# Substitutions in a nanobody against ribosomal protein uL10

A tyrosine on a β-strand is the lone aromatic residue in the target site examined here, a largely helical surface of large ribosomal subunit protein uL10 from Gammaproteobacteria. The binder is a nanobody (VHH). All structures and effects on binding come from computational prediction, and none is measured.

Target sequence: MGLNLTSKQEIVAEIADVASKAYSLVAAEYHGLTVAHLTQLHARARENGVYLRVVKNTLARRALADTEFKAAEEKLVGPLVLAFSMEYPGAAARLWRDFFKENDKISTDIVKFVSISGEVLAGSEFERVAKLPTKEEGISMLMSCMLAPVAKLARTLDAVRQSKEAA

Starting binder sequence: QVQLQESGGGLVQPGGSLRLSCAASGSTSSIFRMGWYRQDPGKGRELVALIASSGYIAYAGSVKGRFTISRDNAKNTVYLEMSSLKPEDTAVYYCNAGVLYGYPYRSSFWGQGTQVTVSS

Predicted starting complex, target first:
């Protein structure tokens, strides 16, 4: 009640800790989502190692400033829900992919950006990030042998990062 | 399951200094922040200072420049160095640890409090 400053600082501390440990970040608009949609998303996030939170952008910018998501600060515009992948790089992207499959009337355009490996990608790239393997899937694919789509995707993501840095 | 043990409170004259300590034990690996709160009679607890596992530090405006929070990770202990103490700093000071259990589950744990009295 009389702890508004306290709450803001505690939120920044929590998000900074999450961001320091996360593999990736997916940000989406939540304005057009119902309470039922948000409840579904939170339940699925709990099940899939995703930290999901609506946070005021000024607090998010403070929290991300000293993390690999620093470049995402400039993309924090409008009312956003943040999803951090805590267990493998594609977790948050898969959360949104599965949400859109279950709620086909909701446009995927609400995903505004994805940040991974120090890069900030267009929101539409979440579908490609969702295809990144878990640790277990990656080991299984290597043991199955041969050239994998994952290797192409990883090289594509690295190439995008390199061309962004060269520009 | 985090236990917090506070120490270092007491009576001090205005302008004096104290050092509060808060030792954490139990399941400390899930702690994402530790901090000091104080409670005036008849009011809720207010944040004095916090330190996050990320290194983020925050202070209440009323203590900025006078108090310093620090952490000794080897001892799982957080310190509050209080200097230039004023009568209005008189309060019960509580240590708090914020814990995240398997995202997004969160809890906090409180110490028993230590009295700081600044009086002539």
């Amino acid at each position: 009640m009389g702890l508004n400053l306290t709450s803001k600082q505690e939120i920044v501390a929590e998000i900074a800790d999450v961001a320091s440990k996360a593999y990736s970040l997916v940000a989406a608009e939540y304005h057009g989502l119902t309470v039922a949609h948000l409840t579904q998303l939170h339940a699925r996030a709990r099940e899939n190692g995703v930290y999901l939170r609506v946070v005021k952008n000024t607090l998010a910018r403070r929290a991300l400033a000293d993390t690999e998501f620093k470049a995402a600060e400039e993309k924090l515009v409008g009312p956003l829900v943040l999803a951090f992948s805590m267990e493998y790089p594609g977790a948050a992207a898969r959360l949104w992919r599965d949400f859109f499959k279950e709620n086909d009337k909701i446009s995927t355009d609400i995903v505004k950006f994805v940040s991974i490996s120090g890069e900030v990608l267009a929101g539409s790239e979440f579908e490609r990030v969702a295809k990144l393997p878990t640790k277990e899937e990656g080991i299984s694919m290597l043991m199955s042998c041969m050239l994998a789509p994952v290797a192409k995707l990883a090289r594509t993501l690295d190439a995008v990062r390199q061309s962004k840095e060269a520009a | 399951q985090v236990q917090l043990q506070e120490s270092g409170g007491g009576l001090v004259q205005p302008g004096g200094s104290l050092r509060l300590s808060c030792a954490a034990s139990g399941s400390t690996s899930s702690i994402f922040r530790m901090g000091w709160y104080r409670q005036d009679p008849g009011k809720g607890r207010e944040l004095v200072a916090l330190i996050a596992s990320s290194g983020y530090i925050a202070y209440a405006g009323s203590v900025k420049g006078r108090f310093t929070i620090s952490r000794d990770n080897a001892k799982n202990t957080v310190y509050l160095e209080m200097s230039s103490l004023k009568p209005e700093d008189t309060a019960v000071y509580y240590c708090n640890a914020g814990v995240l259990y398997g995202y997004p589950y969160r809890s906090s744990f409180w110490g028993q409090g230590t009295q700081v009295t600044v009086s002539s």

Numbering runs sequentially along each chain and follows no antibody scheme. Each design is built on and compared with the baseline, the best design up to that point. The first baseline is the starting binder, which the model cannot place reliably on the target.

## Design 1: Ser54Phe/Tyr103Val

Ser54Phe/Tyr103Val is flagged by the prediction as probably binding more loosely than the baseline. The pair adds an aromatic ring to CDR2 and trades one in CDR3 for a short, branched side chain. Neither binder has a dependable position on the target, so contacts cannot explain the decline, and the two effects cannot be separated. Both substitutions are dropped.

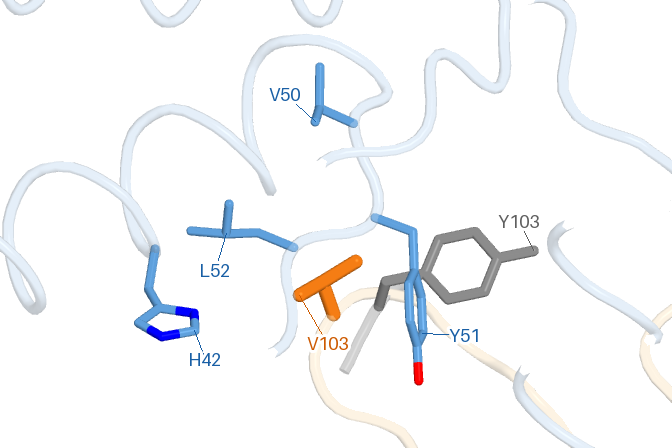
Tyr103Val is shown with the old binder laid onto the new pose, the old side chain in gray, the new one in orange, and target His42, Val50, Tyr51 and Leu52 in blue. These views use one predicted model apiece and draw its polar contacts as dashes; the text goes by what most predictions agree on, which may be fewer bonds.

## Design 2: Leu100Arg

Were the binder to take on Leu100Arg, the expected result would be a loss of binding strength. A hydrophobic CDR3 side chain becomes longer and positively charged. The complex remains uncertain, with no identifiable partner for the new charge, and the binder keeps Leu100.

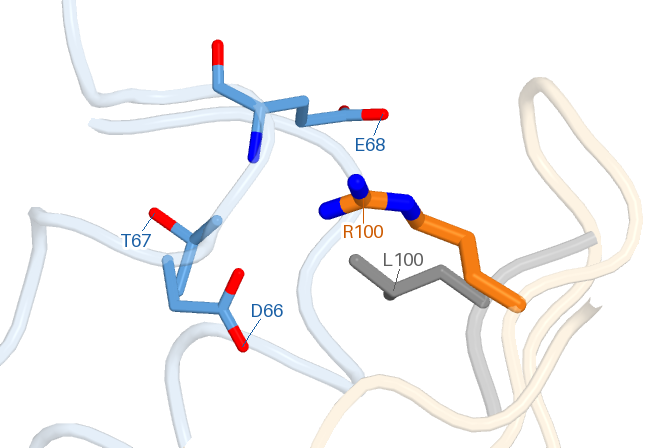
Leu100Arg is shown with target Asp66, Thr67 and Glu68, the old binder laid onto the new pose.

## Design 3: Phe32Leu/Arg106Gly

In the model, Phe32Leu/Arg106Gly likely disfavors complex formation. CDR1 loses an aromatic ring, while CDR3 loses a positive charge and gains backbone freedom. Either change could be responsible, and there is no trustworthy interface to consult. Neither is carried forward.

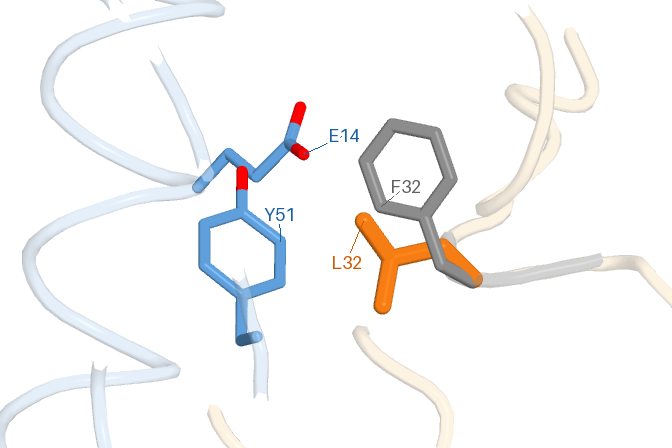
Phe32Leu is shown with target Glu14 and Tyr51, the old binder laid onto the new pose.

## Design 4: Ser54Gly

Predicted binding of the target deteriorates after Ser54Gly. Glycine removes a hydroxyl from CDR2 and allows the loop more conformations. The binder's placement is unresolved with either residue, so the cause is unclear, and the baseline stands.

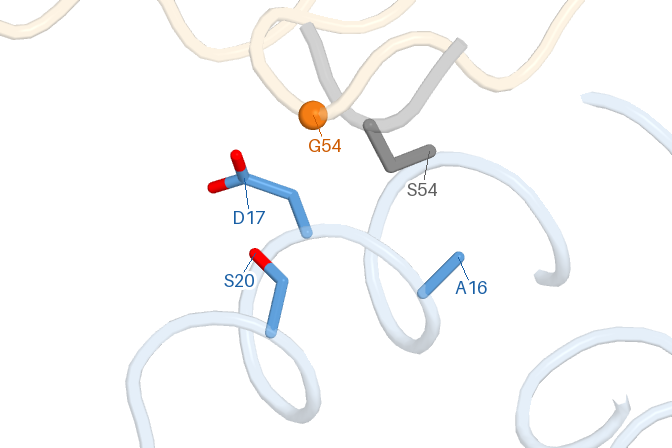
Ser54Gly is shown with target Ala16, Asp17 and Ser20.

## Design 5: Tyr56Ser

The binder bearing Tyr56Ser is predicted to engage the target less tightly than the baseline does. This CDR2 position keeps a hydroxyl but gives up the broad ring that carries it. Lost packing surface is a plausible cause, although neither structure is certain enough to show it. Tyr56 stays in the binder.

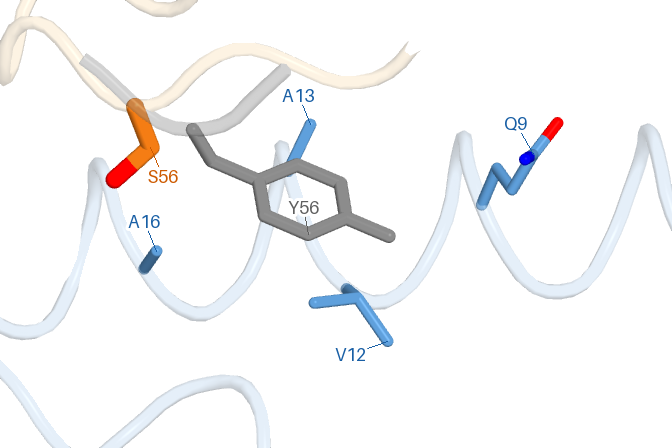
Tyr56Ser is shown with target Gln9, Val12, Ala13 and Ala16.

## Design 6: Tyr103Phe

According to the prediction, Tyr103Phe makes the binder worse at holding the target. Only the hydroxyl of this CDR3 residue is removed, which suggests that its polarity or hydrogen bonding matters. No reliable complex is available to identify a partner, and the substitution is discarded.

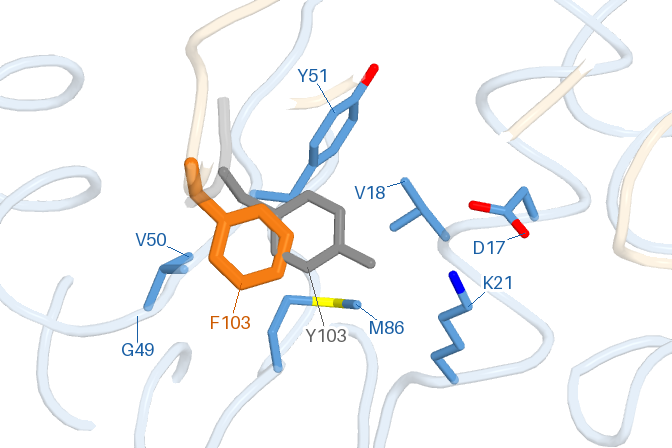
Tyr103Phe is shown with target Asp17, Val18, Lys21, Gly49, Val50, Tyr51 and Met86.

## Design 7: Tyr103Leu

Tyr103Leu registers in the model as probably looser in binding than the baseline. Leucine is hydrophobic but has neither ring nor hydroxyl, and the binding geometry is again unsettled. Taken with the phenylalanine result, this suggests that hydrophobicity alone is insufficient at binder position 103. The tyrosine is retained.

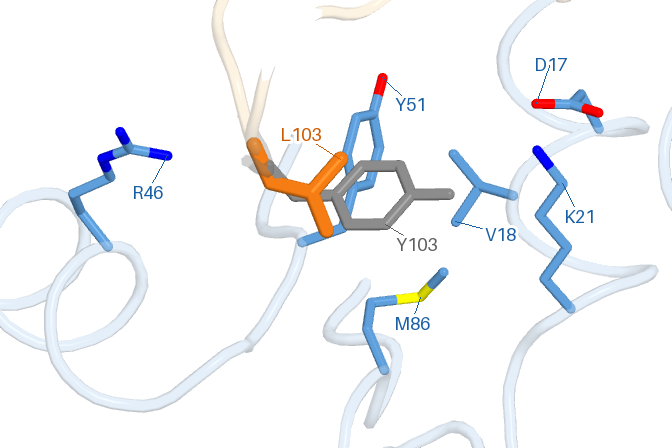
Tyr103Leu is shown with target Asp17, Val18, Lys21, Arg46, Tyr51 and Met86.

## Design 8: Leu100Lys

Were the binder to adopt Leu100Lys, the predicted result would be weaker binding. Lysine, like arginine earlier, puts a long cationic side chain into CDR3 without producing a well-defined complex. The two results imply that this position suits a nonpolar residue better than a positive one, and leucine remains.

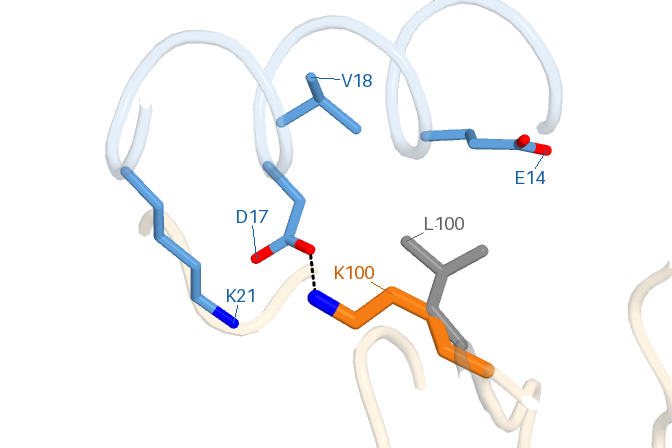
Leu100Lys is shown with target Glu14, Asp17, Val18 and Lys21.

## Design 9: Ser54Trp

Ser54Trp is computed as likely to disfavor complex formation. The bulky indole may be hard to accommodate in CDR2, but size cannot be the whole explanation, since glycine also fares worse in this background. The model offers no dependable contacts, and the starting binder is still the baseline.

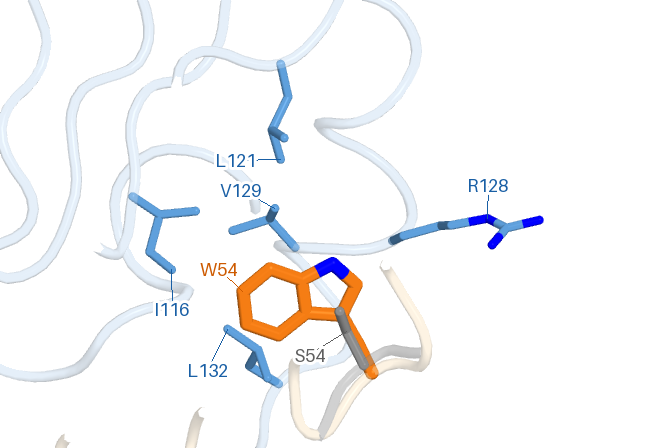
Ser54Trp is shown with target Ile116, Leu121, Arg128, Val129 and Leu132, the old binder laid onto the new pose.

## Design 10: Tyr105Arg

Modelled binding of the target improves after Tyr105Arg. The binder now takes a defined position, with CDR2 along the target helix that carries Gln9 and Asp17.

Binder Arg105, in CDR3, makes no persistent contact with the target, so direct interactions do not explain the gain. It may alter the loop's preferred shape, or offer long-range attraction to the helix's acidic residues. This design becomes the baseline.

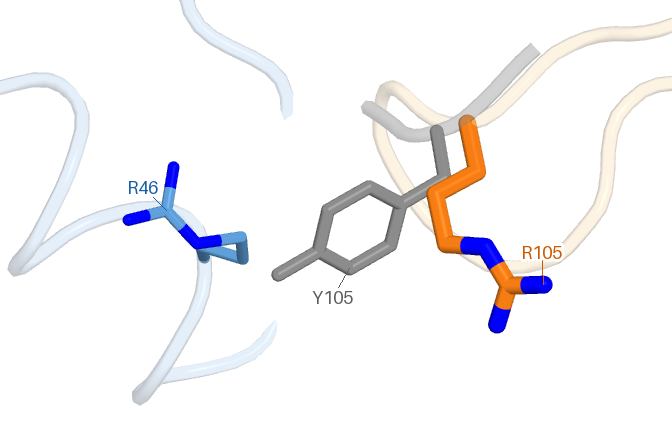
Tyr105Arg is shown with target Arg46.

## Design 11: Arg33Val/Ser53Lys

The binder bearing Arg33Val/Ser53Lys is expected to engage the target less tightly than the baseline does. In CDR1, Arg33 lies against target Glu10 and Ala13, whereas valine reaches only Ala13. In CDR2, Ser53 hydrogen-bonds to target Asp17; lysine loses that bond and brings its positive charge near target Lys21.

Other contacts shift as well. Binder Tyr59 loses its backbone hydrogen bond to target Gln9. Binder Tyr103 leaves target Met86 and hydrogen-bonds to the backbone of target Leu52, while binder Arg106 exchanges packing against target Glu14 for a salt bridge with Glu10. The lost bond and charge repulsion at position 53 are a plausible cause, but neither substitution is tested alone. Both are dropped.

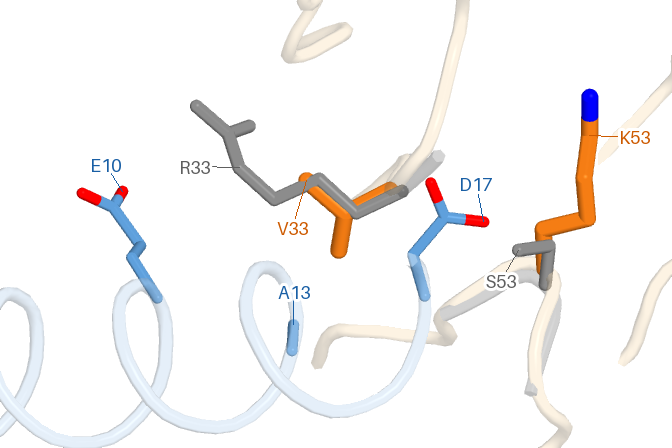
Arg33Val/Ser53Lys is shown with target Glu10, Ala13 and Asp17.

## Design 12: Ala58Asp

According to the prediction, Ala58Asp makes the binder far worse at holding the target. In the baseline, this CDR2 alanine rests against target Gln9. With aspartate, the model no longer settles on a binding arrangement. A carboxylate may be costly to desolvate where a methyl group sits close to the target in this particular background, though no new contacts are available to confirm this. The baseline keeps only Tyr105Arg.

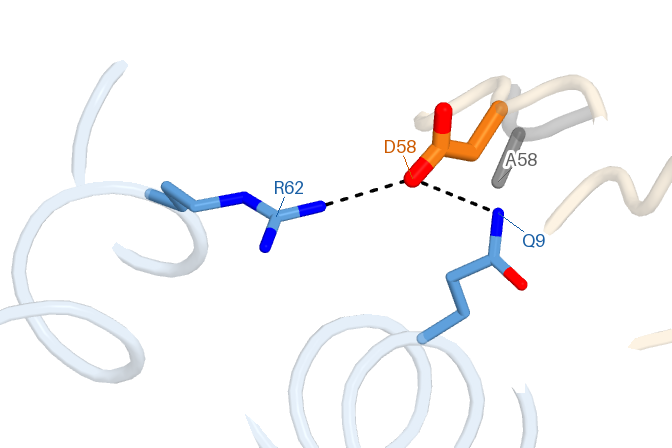
Ala58Asp is shown with target Gln9 and Arg62.

## Design 13: Ser54Gly/Pro104Tyr

The prediction flags Ser54Gly/Pro104Tyr as probably binding far more tightly than the baseline. Binder Ser54 sits against target Ala16, whereas the glycine only grazes target Asp17 and Ser20. In CDR3, both proline and tyrosine at position 104 contact target Arg46, and binder Leu100 gains packing against target Tyr51.

A tyrosine ring offers an arginine a broad surface, and replacing proline frees the backbone, which could let CDR3 fit more closely. Glycine may likewise let CDR2 adjust. Ser54Gly alone is unfavorable in the starting binder, but that background lacks Arg105, so the gain here cannot be assigned to either substitution. Both enter the baseline.

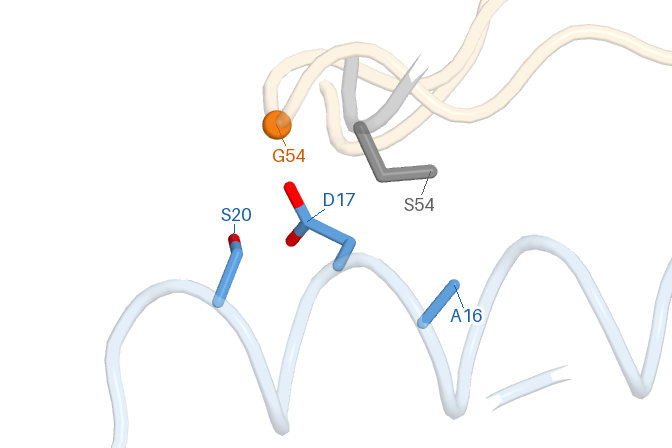
Ser54Gly is shown with target Ala16, Asp17 and Ser20.

## Design 14: Arg33Leu

Were the binder to take on Arg33Leu, the computed result would be an improvement in binding. In this baseline, binder Arg33 touches target Glu10 and Ala13 and forms a salt bridge with Glu10. Leucine keeps only the Ala13 contact. Meanwhile, binder Ala52 comes to rest against target Asp17, and binder Ser53 gains a backbone hydrogen bond to the same residue.

A shorter nonpolar side chain may suit the target alanine and let CDR2 settle onto the helix, outweighing the lost salt bridge. The earlier valine is also short and nonpolar, but its effect is confounded by Ser53Lys. Arg33Leu is carried forward.

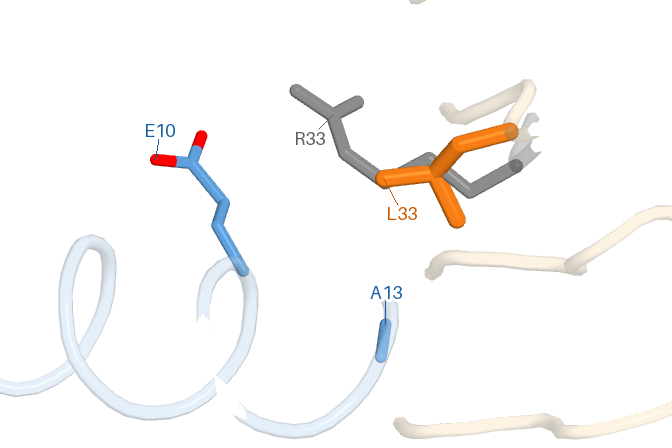
Arg33Leu is shown with target Glu10 and Ala13.

## Design 15: Tyr59Thr/Arg106Tyr

In the model, Tyr59Thr/Arg106Tyr likely disfavors complex formation, and by a large margin. In the baseline, Tyr59 of CDR2 makes a backbone hydrogen bond to target Gln9. Arg106 of CDR3 lies along target Glu14 and forms a salt bridge with it, although it is also near the like charge of target Arg53.

The substituted binder has no reliable placement. Threonine could in principle preserve a backbone bond, whereas tyrosine cannot preserve a salt bridge. That makes position 106 a reasonable suspect, but the paired change leaves the cause open. Neither substitution is kept.

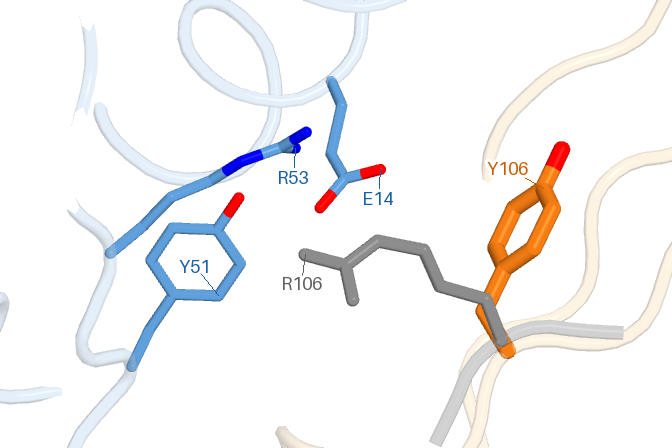
Arg106Tyr is shown with target Glu14, Tyr51 and Arg53, the variant laid onto the earlier design's pose.

## Design 16: Ala58Asp

Predicted binding of the target improves after Ala58Asp. In this baseline, binder Ala58 makes only marginal contact with target Gln9. Aspartate hydrogen-bonds to Gln9 and forms a salt bridge with target Arg62.

The same substitution is strongly unfavorable in design 12, before Arg33Leu, Ser54Gly and Pro104Tyr are present. Those changes may reposition CDR2 enough to give the carboxylate both room and polar partners. Ala58Asp is retained.

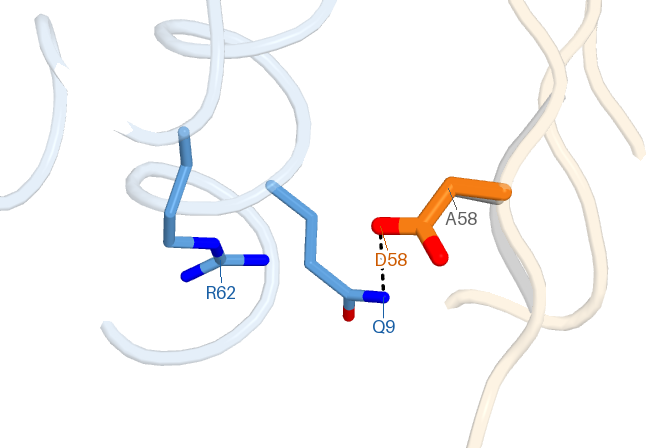
Ala58Asp is shown with target Gln9 and Arg62.

## Arg33Leu/Ser54Gly/Ala58Asp/Pro104Tyr/Tyr105Arg

Design 16 is the best overall and carries these five substitutions. It is predicted to bind far better than the starting binder, and its interface is modelled with confidence.

Final binder sequence: QVQLQESGGGLVQPGGSLRLSCAASGSTSSIFLMGWYRQDPGKGRELVALIASGGYIDYAGSVKGRFTISRDNAKNTVYLEMSSLKPEDTAVYYCNAGVLYGYYRRSSFWGQGTQVTVSS

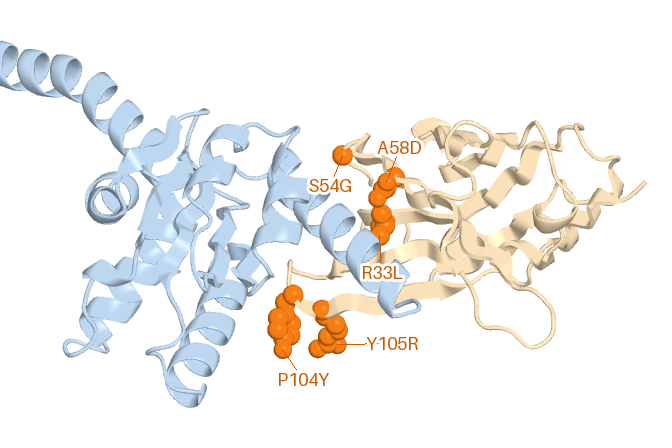
The whole final complex is shown with the target in pale blue, the binder in pale orange, and side chains that differ from the start as orange spheres.

## What the predictions favor against uL10

Along the target helix, the predictions favor nonpolar packing flanked by polar contacts. Binder Leu33 covers target Ala13, binder Tyr56 spans target Val12, Ala13 and Ala16, and binder Phe32 meets target Glu14. Small CDR2 residues suit target Asp17: Ala52 supplies packing, while Ser53 and Gly54 supply hydrogen bonds, with the serine also bonding to target Lys21.

Toward the start of the helix, binder Tyr37 in the framework hydrogen-bonds to target Glu10. Binder Leu47, Leu50 and the Tyr59 backbone engage target Gln9. Aspartate at binder position 58 pairs with target Arg62, but is favored only in the background containing Leu33, Gly54 and Tyr104.

In CDR3, the predictions favor leucine at 100 and tyrosine at 103 against target Tyr51, with the binder tyrosine also reaching target Gly49, Met86 and Glu87. The best design places Tyr104 against target Arg46, while its Arg106 bridges to target Glu14 and hydrogen-bonds to Tyr51. Arginine at 105 is favored despite having no stable partner.

In the starting background, the predictions argue against a positive charge at binder position 100, phenylalanine or leucine at 103, serine at 56, and tryptophan or an unaccompanied glycine at 54. On the weaker evidence of paired substitutions, they also argue against placing a lysine near target Lys21 or removing the arginine that pairs with target Glu14.